# Fitting a minibinder to the lysines and tyrosines of an EndoU nuclease

A surface that mixes lysines, histidines and tyrosines poses an awkward chemical problem. Its charged and polar groups are already comfortable in water, so a binder has to replace the hydrogen bonds it displaces while also fitting around flat aromatic rings. Here that surface belongs to a bacterial EndoU nuclease domain-containing protein, and the binder is a 94-residue miniprotein. All structures and effects on binding are computed predictions, not measurements.

Target sequence: MNNVEAKFENFEGHIINAEMKNGKVKGGHTTLGNVKVKQVTKRYPSGVYEAEIEIQDPKNPNNFIPKSNNSGKSTMFPEHWTADRIKVEVDIAFKNKTMTGTYMWQGKTPSGVQIEGYIDKNGNITSVYPIR

Starting binder: EEEEEDGEDEEEKEELLELLFKMMEAFDEVFKDDEPDEDFDLSDFTEEEFEEFKKLFKAFLKLFKKYANWLKKNVPFSKKFIRFLIKFYKNLNQ

Predicted complex (target, then binder):
């Protein structure tokens, strides 16, 4: 049984969806939510890929807002991964994490995806994304 | 010899840590989704967030001067956060 033990703060709103902060797109590491891929720019053997992304404007649903930071690109979890797959893969990486700062951590998923993430002061995962 | 002894005031050390954790939380709120090699964009802060971080940072620097060695020994800083602080410091001095 794949029992996910890691606690996520706002998984749907932050990991599945990209967010808007001060008029800018933040996050966006899967297409399972509001993120659309404009163009794939790089692929890794792990299935992780880099892509230019945009999100649906929450105020004007027919408009899409491109990411401006990082040259418009995000590093994406493999395309076929479901939300449950992401949770399980991240949970295992988190169990075997290395802390890289007070609130930052890195780990490797069972599929070989290298990830970086954050926790809050209660130990809840607040952010996670693939790095290759 | 240029090595200075750190102060020993425990109340000031606690204040230093509180300032540092507030700065880390403010940083994380805005930049936790930025990838490791991404260049930080300070306009990601709202004007209010920027001014608040600036106040925290200036207060932090005053105590950091007194307790730098102690802080380095007791708190792990991420490379990402250190890069950000350097960029923020440069922005203030331009």
């Amino acid at each position: 049984m794949n029992n996910v033990e890691a606690k996520f703060e706002n998984f749907e709103g932050h990991i599945i969806n990209a967010e808007m902060k001060n008029g800018k797109v933040k996050g966006g590491h899967t297409t399972l939510g509001n993120v659309k891929v404009k163009q794939v720019t790089k692929r890794y053997p792990s299935g992780v890929y880099e892509a230019e992304i945009e999100i649906q404007d929450p105020k004007n649903p027919n408009n899409f807002i491109p990411k401006s930071n990082n040259s418009g690109k995000s590093t994406m979890f493999p395309e076929h991964w479901t939300a449950d797959r992401i949770k399980v893969e991240v949970d295992i990486a988190f169990k075997n994490k290395t802390m890289t700062g007070t609130y930052m951590w890195q780990g490797k998923t069972p599929s070989g995806v290298q990830i970086e993430g954050y926790i809050d002061k209660n130990g809840n995962i607040t952010s996670v994304y693939p790095i290759r | 010899e240029e090595e200075e002894e750190d102060g020993e005031d425990e109340e000031e050390k606690e204040e230093l840590l509180e300032l540092l954790f507030k700065m880390m939380e403010a940083f994380d709120e805005v930049f936790k989704d930025d990838e490791p090699d991404e260049d930080f964009d300070l306009s990601d802060f709202t004007e209010e967030e920027f001014e608040e971080f600036k106040k925290l940072f200036k207060a932090f620097l005053k105590l950091f001067k007194k307790y730098a060695n102690w802080l380095k020994k007791n708190v792990p800083f991420s490379k990402k956060f250190i890069r950000f602080l350097i960029k923020f410091y440069k922005n203030l001095n331009q």

In the starting model, a long acidic loop follows the binder's first helix and runs past target K24 and K26. That helix, a second loop and the start of the third helix meet a patch around target T102, M104 and Y118. Each mutant is made from the running best, initially this starting design.

## The acidic loop and the tyrosine patch

The first mutant combines E35S and S78W. Binder E35, in the acidic loop, hydrogen-bonds to the side chain and backbone of target T75, while S78, in the second loop, rests against target M104. The predicted effect is unfavorable. The binder no longer has a reliable placement. Serine may be too short or tryptophan too bulky, but the pair does not separate these possibilities.

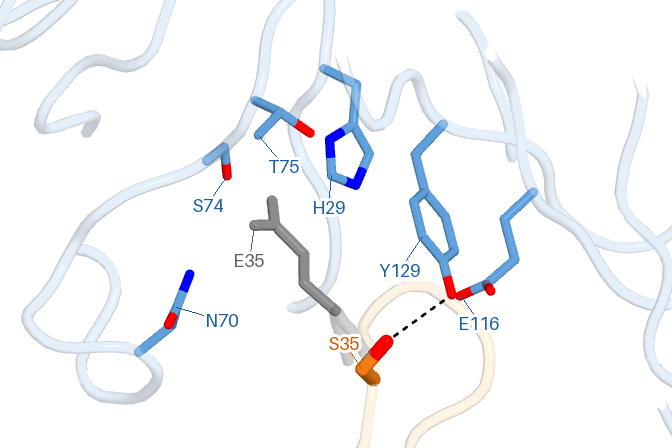
E35S near target N70, S74 and T75, with the old side chain in gray, the new one in orange and target residues in blue. Here and below, any dashes link polar atoms that lie close in one sampled model; the text follows the consensus of the predictions, so the two can differ.

Next come F21R and K80A. On the first helix, F21 touches target T102; on the third, K80 lies against target M104 and hydrogen-bonds to Y118 and Y129. The computed effect on binding is detrimental, and the complex becomes uncertain. Alanine cannot supply lysine's bonds to the tyrosines, though the arginine could also be responsible.

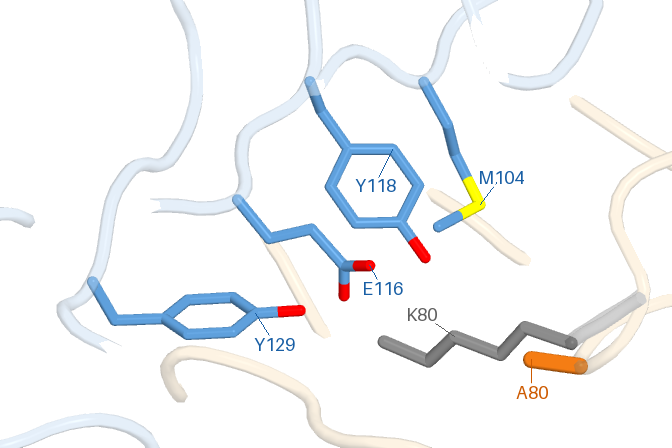
K80A laid onto the earlier design's pose, with target M104, E116, Y118 and Y129.

D33N and E35A each remove a charge from the acidic loop, where D33 hydrogen-bonds to target H14 and S127, and E35 to target T75. Checked in silico, the pair looks like a downgrade. No dependable binding geometry emerges, suggesting that at least one of these carboxylates helps seat the loop.

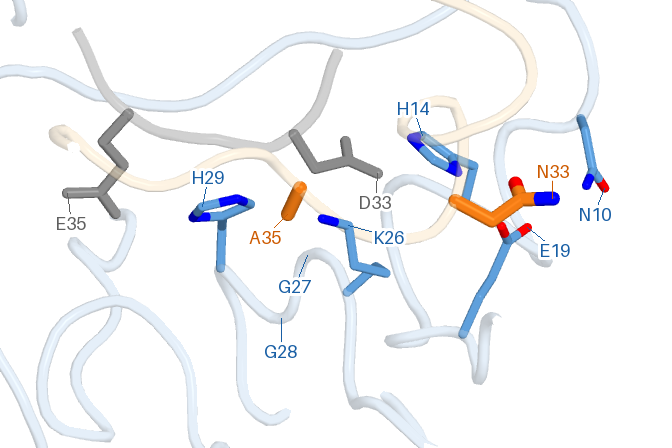
D33N and E35A laid onto the earlier design's pose, near target H14, G27 and H29.

P76Y replaces a second-loop proline whose backbone hydrogen-bonds to target T102. In predicted binding, it is a step backward. The model cannot settle on a complex, perhaps because this turn has little room for an aromatic ring.

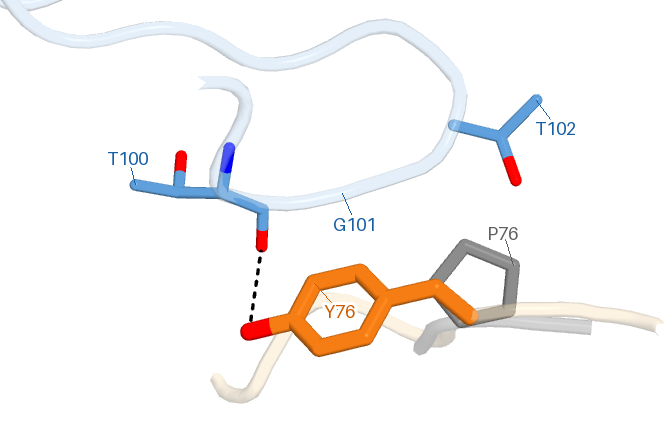
P76Y beside target T100, G101 and T102.

D28F changes a first-helix aspartate that lies against target Y118. The prediction is unfavorable, with no trustworthy pose. Aromatic rings can pair well, but only at a suitable distance and angle, which this helix may not offer.

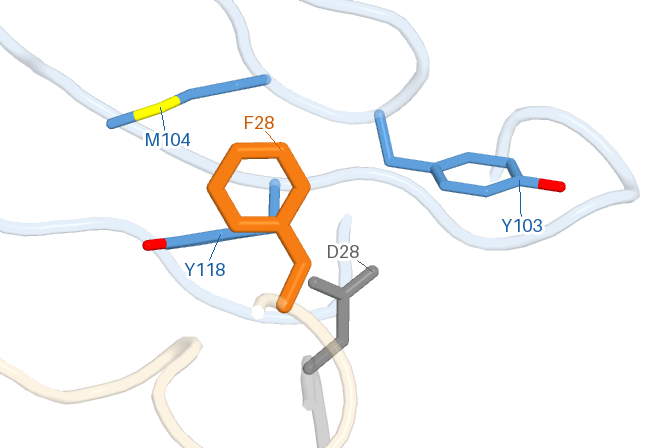
D28F with target Y103, M104 and Y118.

K32Y arrives with E49Q. Loop residue K32 lies along target H14, Y118 and S127, with a backbone hydrogen bond to the serine, and second-helix E49 forms a salt bridge with target K21. The modelled effect on binding is detrimental. The binder's position is unresolved, and either crowding by tyrosine or loss of the charge pair could be the cause.

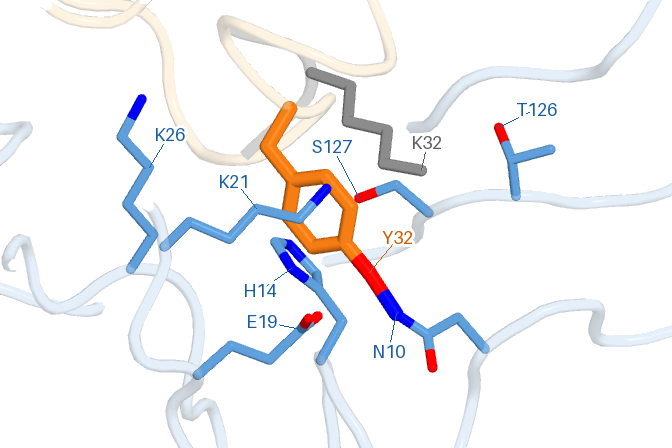
K32Y near target H14, K21, T126 and S127.

P36K changes an acidic-loop proline that touches target I131. In silico, this looks like an upgrade, and it becomes the running best. K36 now meets target N70, and binder E35 gains a hydrogen bond to the same residue. Binder D28 and V30 pick up target Y103 and K21, respectively, while binder D34 loses its backbone bond to target Y129 and binder E38 leaves N70. Removing the proline ring may let the loop settle more comfortably.

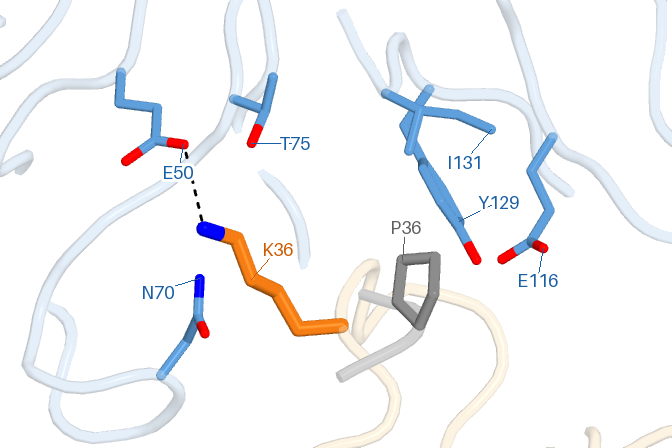
P36K with target E50, N70 and I131.

## Around the target's lysine cluster

With K36 carried forward, F45T alters a loop residue whose backbone hydrogen-bonds to target N22. For predicted binding, it is a large step backward, leaving no reliable pose. A backbone contact does not explain this; the phenyl ring may support the binder's own fold.

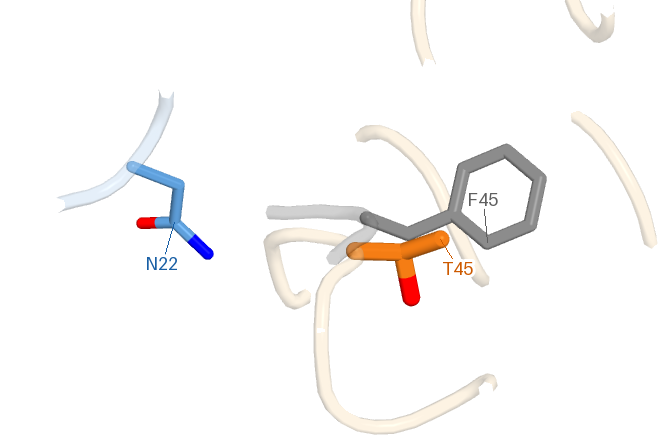
F45T laid onto the earlier design's pose, beside target N22.

E35V replaces the glutamate that now bonds to target N70 and T75 and touches Y129. The computed result is strongly unfavorable. The binder loses its defined placement, plausibly because valine's side chain cannot accept hydrogen bonds in this polar pocket.

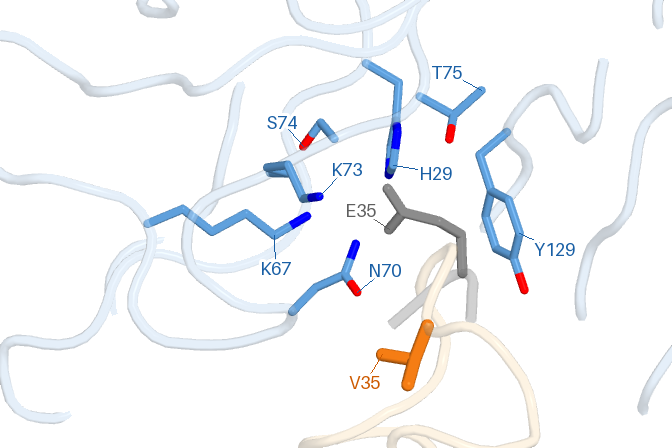
E35V among target H29, N70, T75 and Y129.

K32Y is now paired with K80V. The original lysines flank target Y118, with binder K32 also meeting target H14 and S127, and binder K80 meeting target M104 and Y129. The expected effect on binding is severely detrimental, and no convincing complex forms. Flexible lysines may suit these aromatic surroundings, but neither mutation is tested alone.

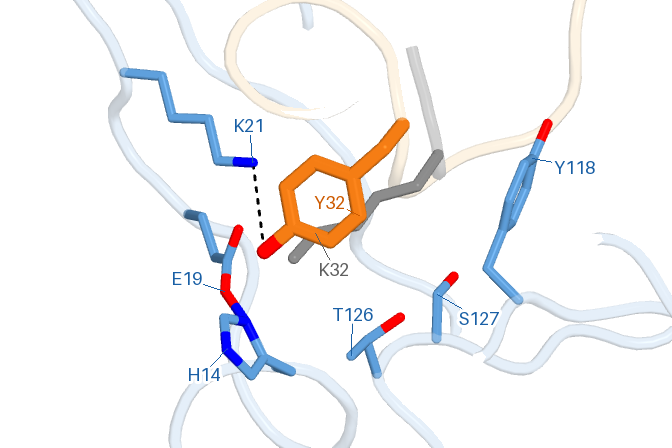
K32Y near target H14, Y118 and S127.

F21N and D44N change the helix contact with target T102 and a loop aspartate that forms salt bridges with target K24 and K26 and a hydrogen bond with N69. Computationally, the pair looks like a downgrade. N21 only grazes target Y103. N44 hydrogen-bonds to target K26, N69 and, through its backbone, N22, but the salt bridges are gone. Binder D34 gains a bond to target N69, and binder V30 loses target K21. Neutral hydrogen bonds may be a poor substitute for charge pairing here, although losing the phenyl ring could matter too.

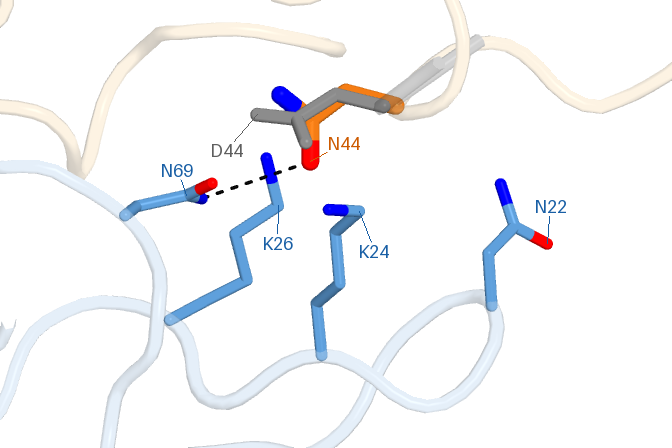
D44N with target N22, K24, K26 and N69.

V30W enlarges a first-helix valine that touches target K21 and bonds through its backbone to target K26. Predicted binding falls far behind the running best. The placement becomes uncertain, possibly because the indole cannot fit where the helix approaches these lysines.

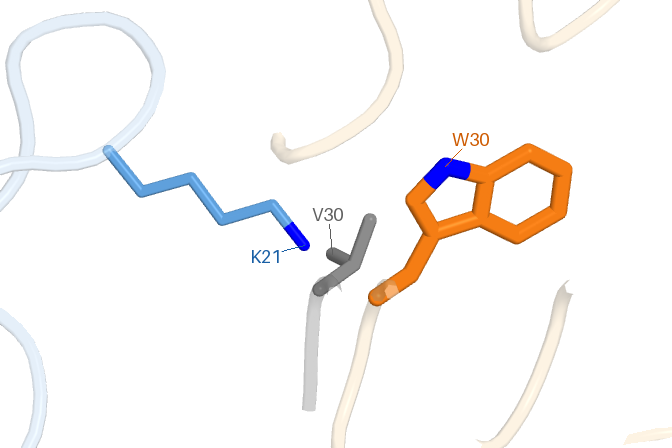
V30W beside target K21.

E49R reverses the charge of the second-helix partner of target K21. The prediction is strongly unfavorable, and the model finds no clear pose. The likely reason is that an attraction has become a repulsion.

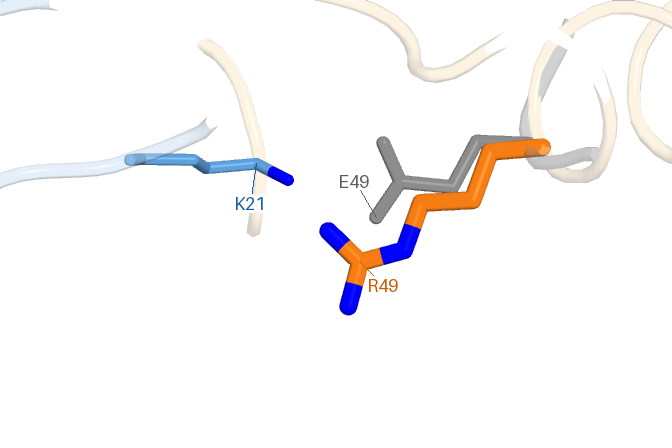
E49R laid onto the earlier design's pose, beside target K21.

## The two loops and the second helix

E35D shortens the side chain that bonds to target N70 and T75 by one methylene group. The modelled effect on binding is favorable, and D35 joins K36 in the running best. Aspartate keeps those hydrogen bonds and nestles against target H29, S74 and T75. Nearby, binder D33 trades its packing against target H14 and G27 for a backbone bond to G27 and a salt bridge to target K21. That lysine also leaves binder V30 and comes close to the like-charged binder K32. Taken with the serine, alanine and valine mutants, this suggests that the pocket prefers a carboxylate on a short tether.

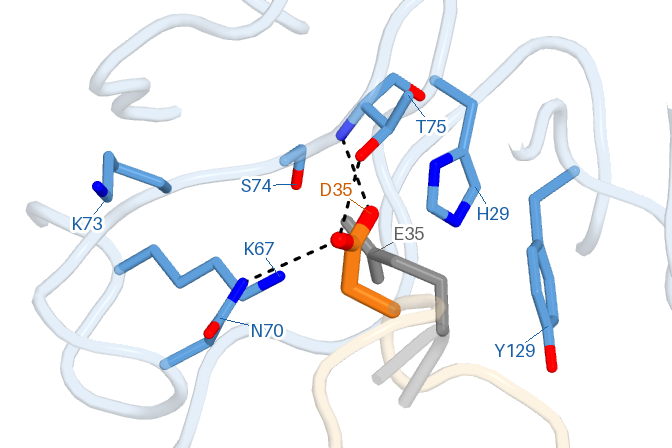
E35D among target H29, N70, S74 and T75.

L20A and P76N come together. First-helix L20 has no steady target contact, while P76 touches target G101 and bonds through its backbone to T102. In silico the pair looks like an upgrade, and both are carried forward. N76 keeps the proline's contacts. Binder V30 regains target K21 as binder K32 and D33 move off it, and D33 swaps its backbone bond from target G27 to H29 while again resting against G27. The contacts at the mutated sites do not explain the gain, and neither mutation can claim it alone.

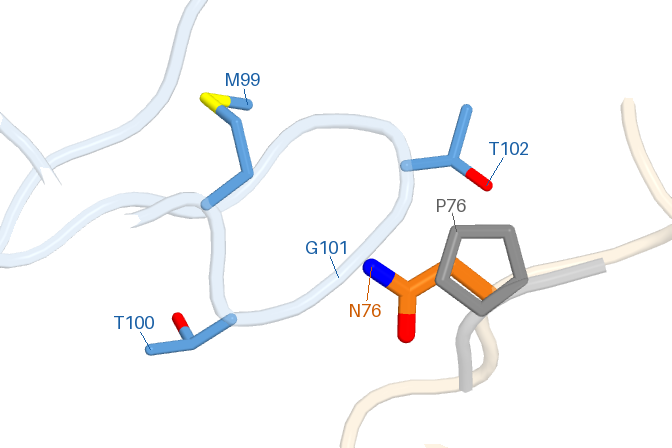
P76N with target M99, T100, G101 and T102.

F77Y adds a hydroxyl to a second-loop ring that just brushes target T100. In predicted binding, it is a step back. Y77 only skims target T100 and G101, so the contacts say little; the hydroxyl may lack a suitable partner.

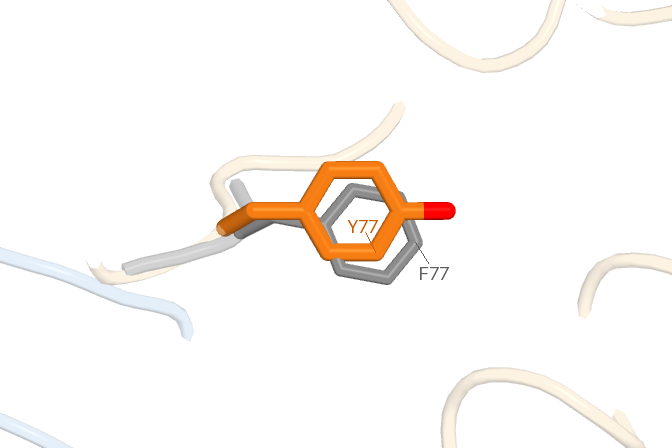
F77Y, with no target residue close enough to be drawn.

K36A trims the loop lysine, which by now touches target N70 and forms a salt bridge with target E50. The computed outcome is favorable, making this the running best. A36 sits lightly against target E116, Y129 and I131. New salt bridges join binder E38 to target K67 and binder K80 to target E116, while binder D33, D34 and D35 lose contacts with target G27, Y129 and H29, respectively. Since lysine beats proline and alanine beats lysine, the earlier gain probably owed more to removing proline than to adding charge.

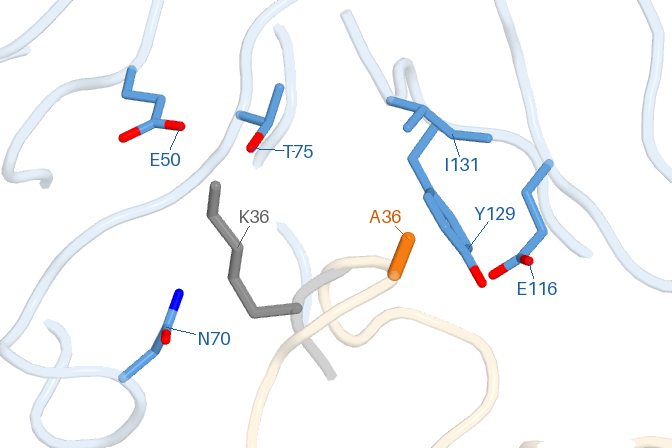
K36A with target E50, N70, E116, Y129 and I131.

E49R is tried on this updated background, where E49 still pairs with target K21. The predicted effect on binding is severely detrimental. This time the complex is defined, but R49 has no lasting target contact. Binder M24, V30 and D35 lose packing against target Y103, K21 and T75, respectively, although binder K80 gains a bond to target Y118. Charge reversal again seems the likely cause.

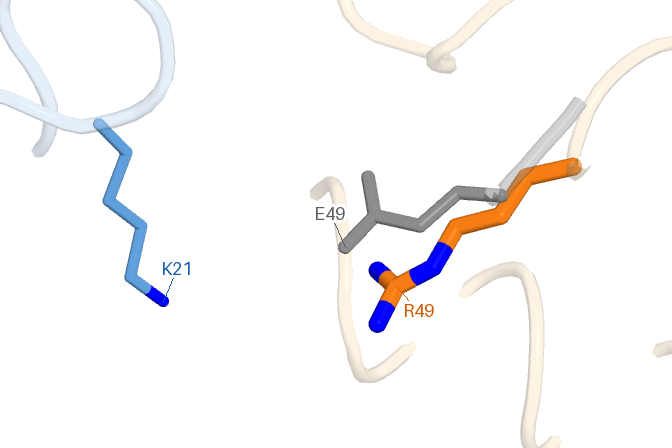
E49R beside target K21.

## What this surface asks of a binder

The best design carries L20A, E35D, P36A and P76N. It is predicted to be far better than the start, with a confidently modelled interface.

Final binder: EEEEEDGEDEEEKEELLELAFKMMEAFDEVFKDDDADEDFDLSDFTEEEFEEFKKLFKAFLKLFKKYANWLKKNVNFSKKFIRFLIKFYKNLNQ

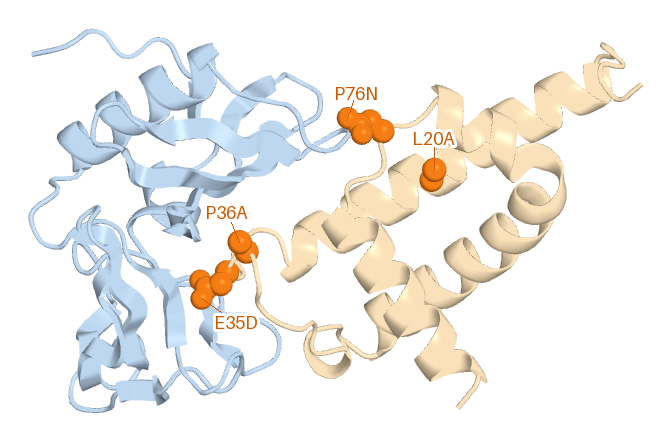
The final complex, with the target in pale blue, the binder in pale orange and side chains that differ from the start as orange spheres.

The predictions favor well-placed carboxylates. The clearest cases are aspartate at binder position 35, bonding to target H29, N70 and T75, and glutamate at 49, facing target K21. Evidence from paired mutations is less direct, but supports keeping binder D44 by target K24 and K26, D33 by target H14 and S127, and the lysines at 32 and 80 beside the target's aromatic rings.

Around these anchors, the models favor alanine at binder position 36, a compact valine at 30, and phenylalanine at 45 and 77. They accept asparagine at 76, at least alongside alanine at 20. They disfavor aromatic replacements at 28, 30 and 76, a hydrophobic side chain at 35, and a positive charge at 49.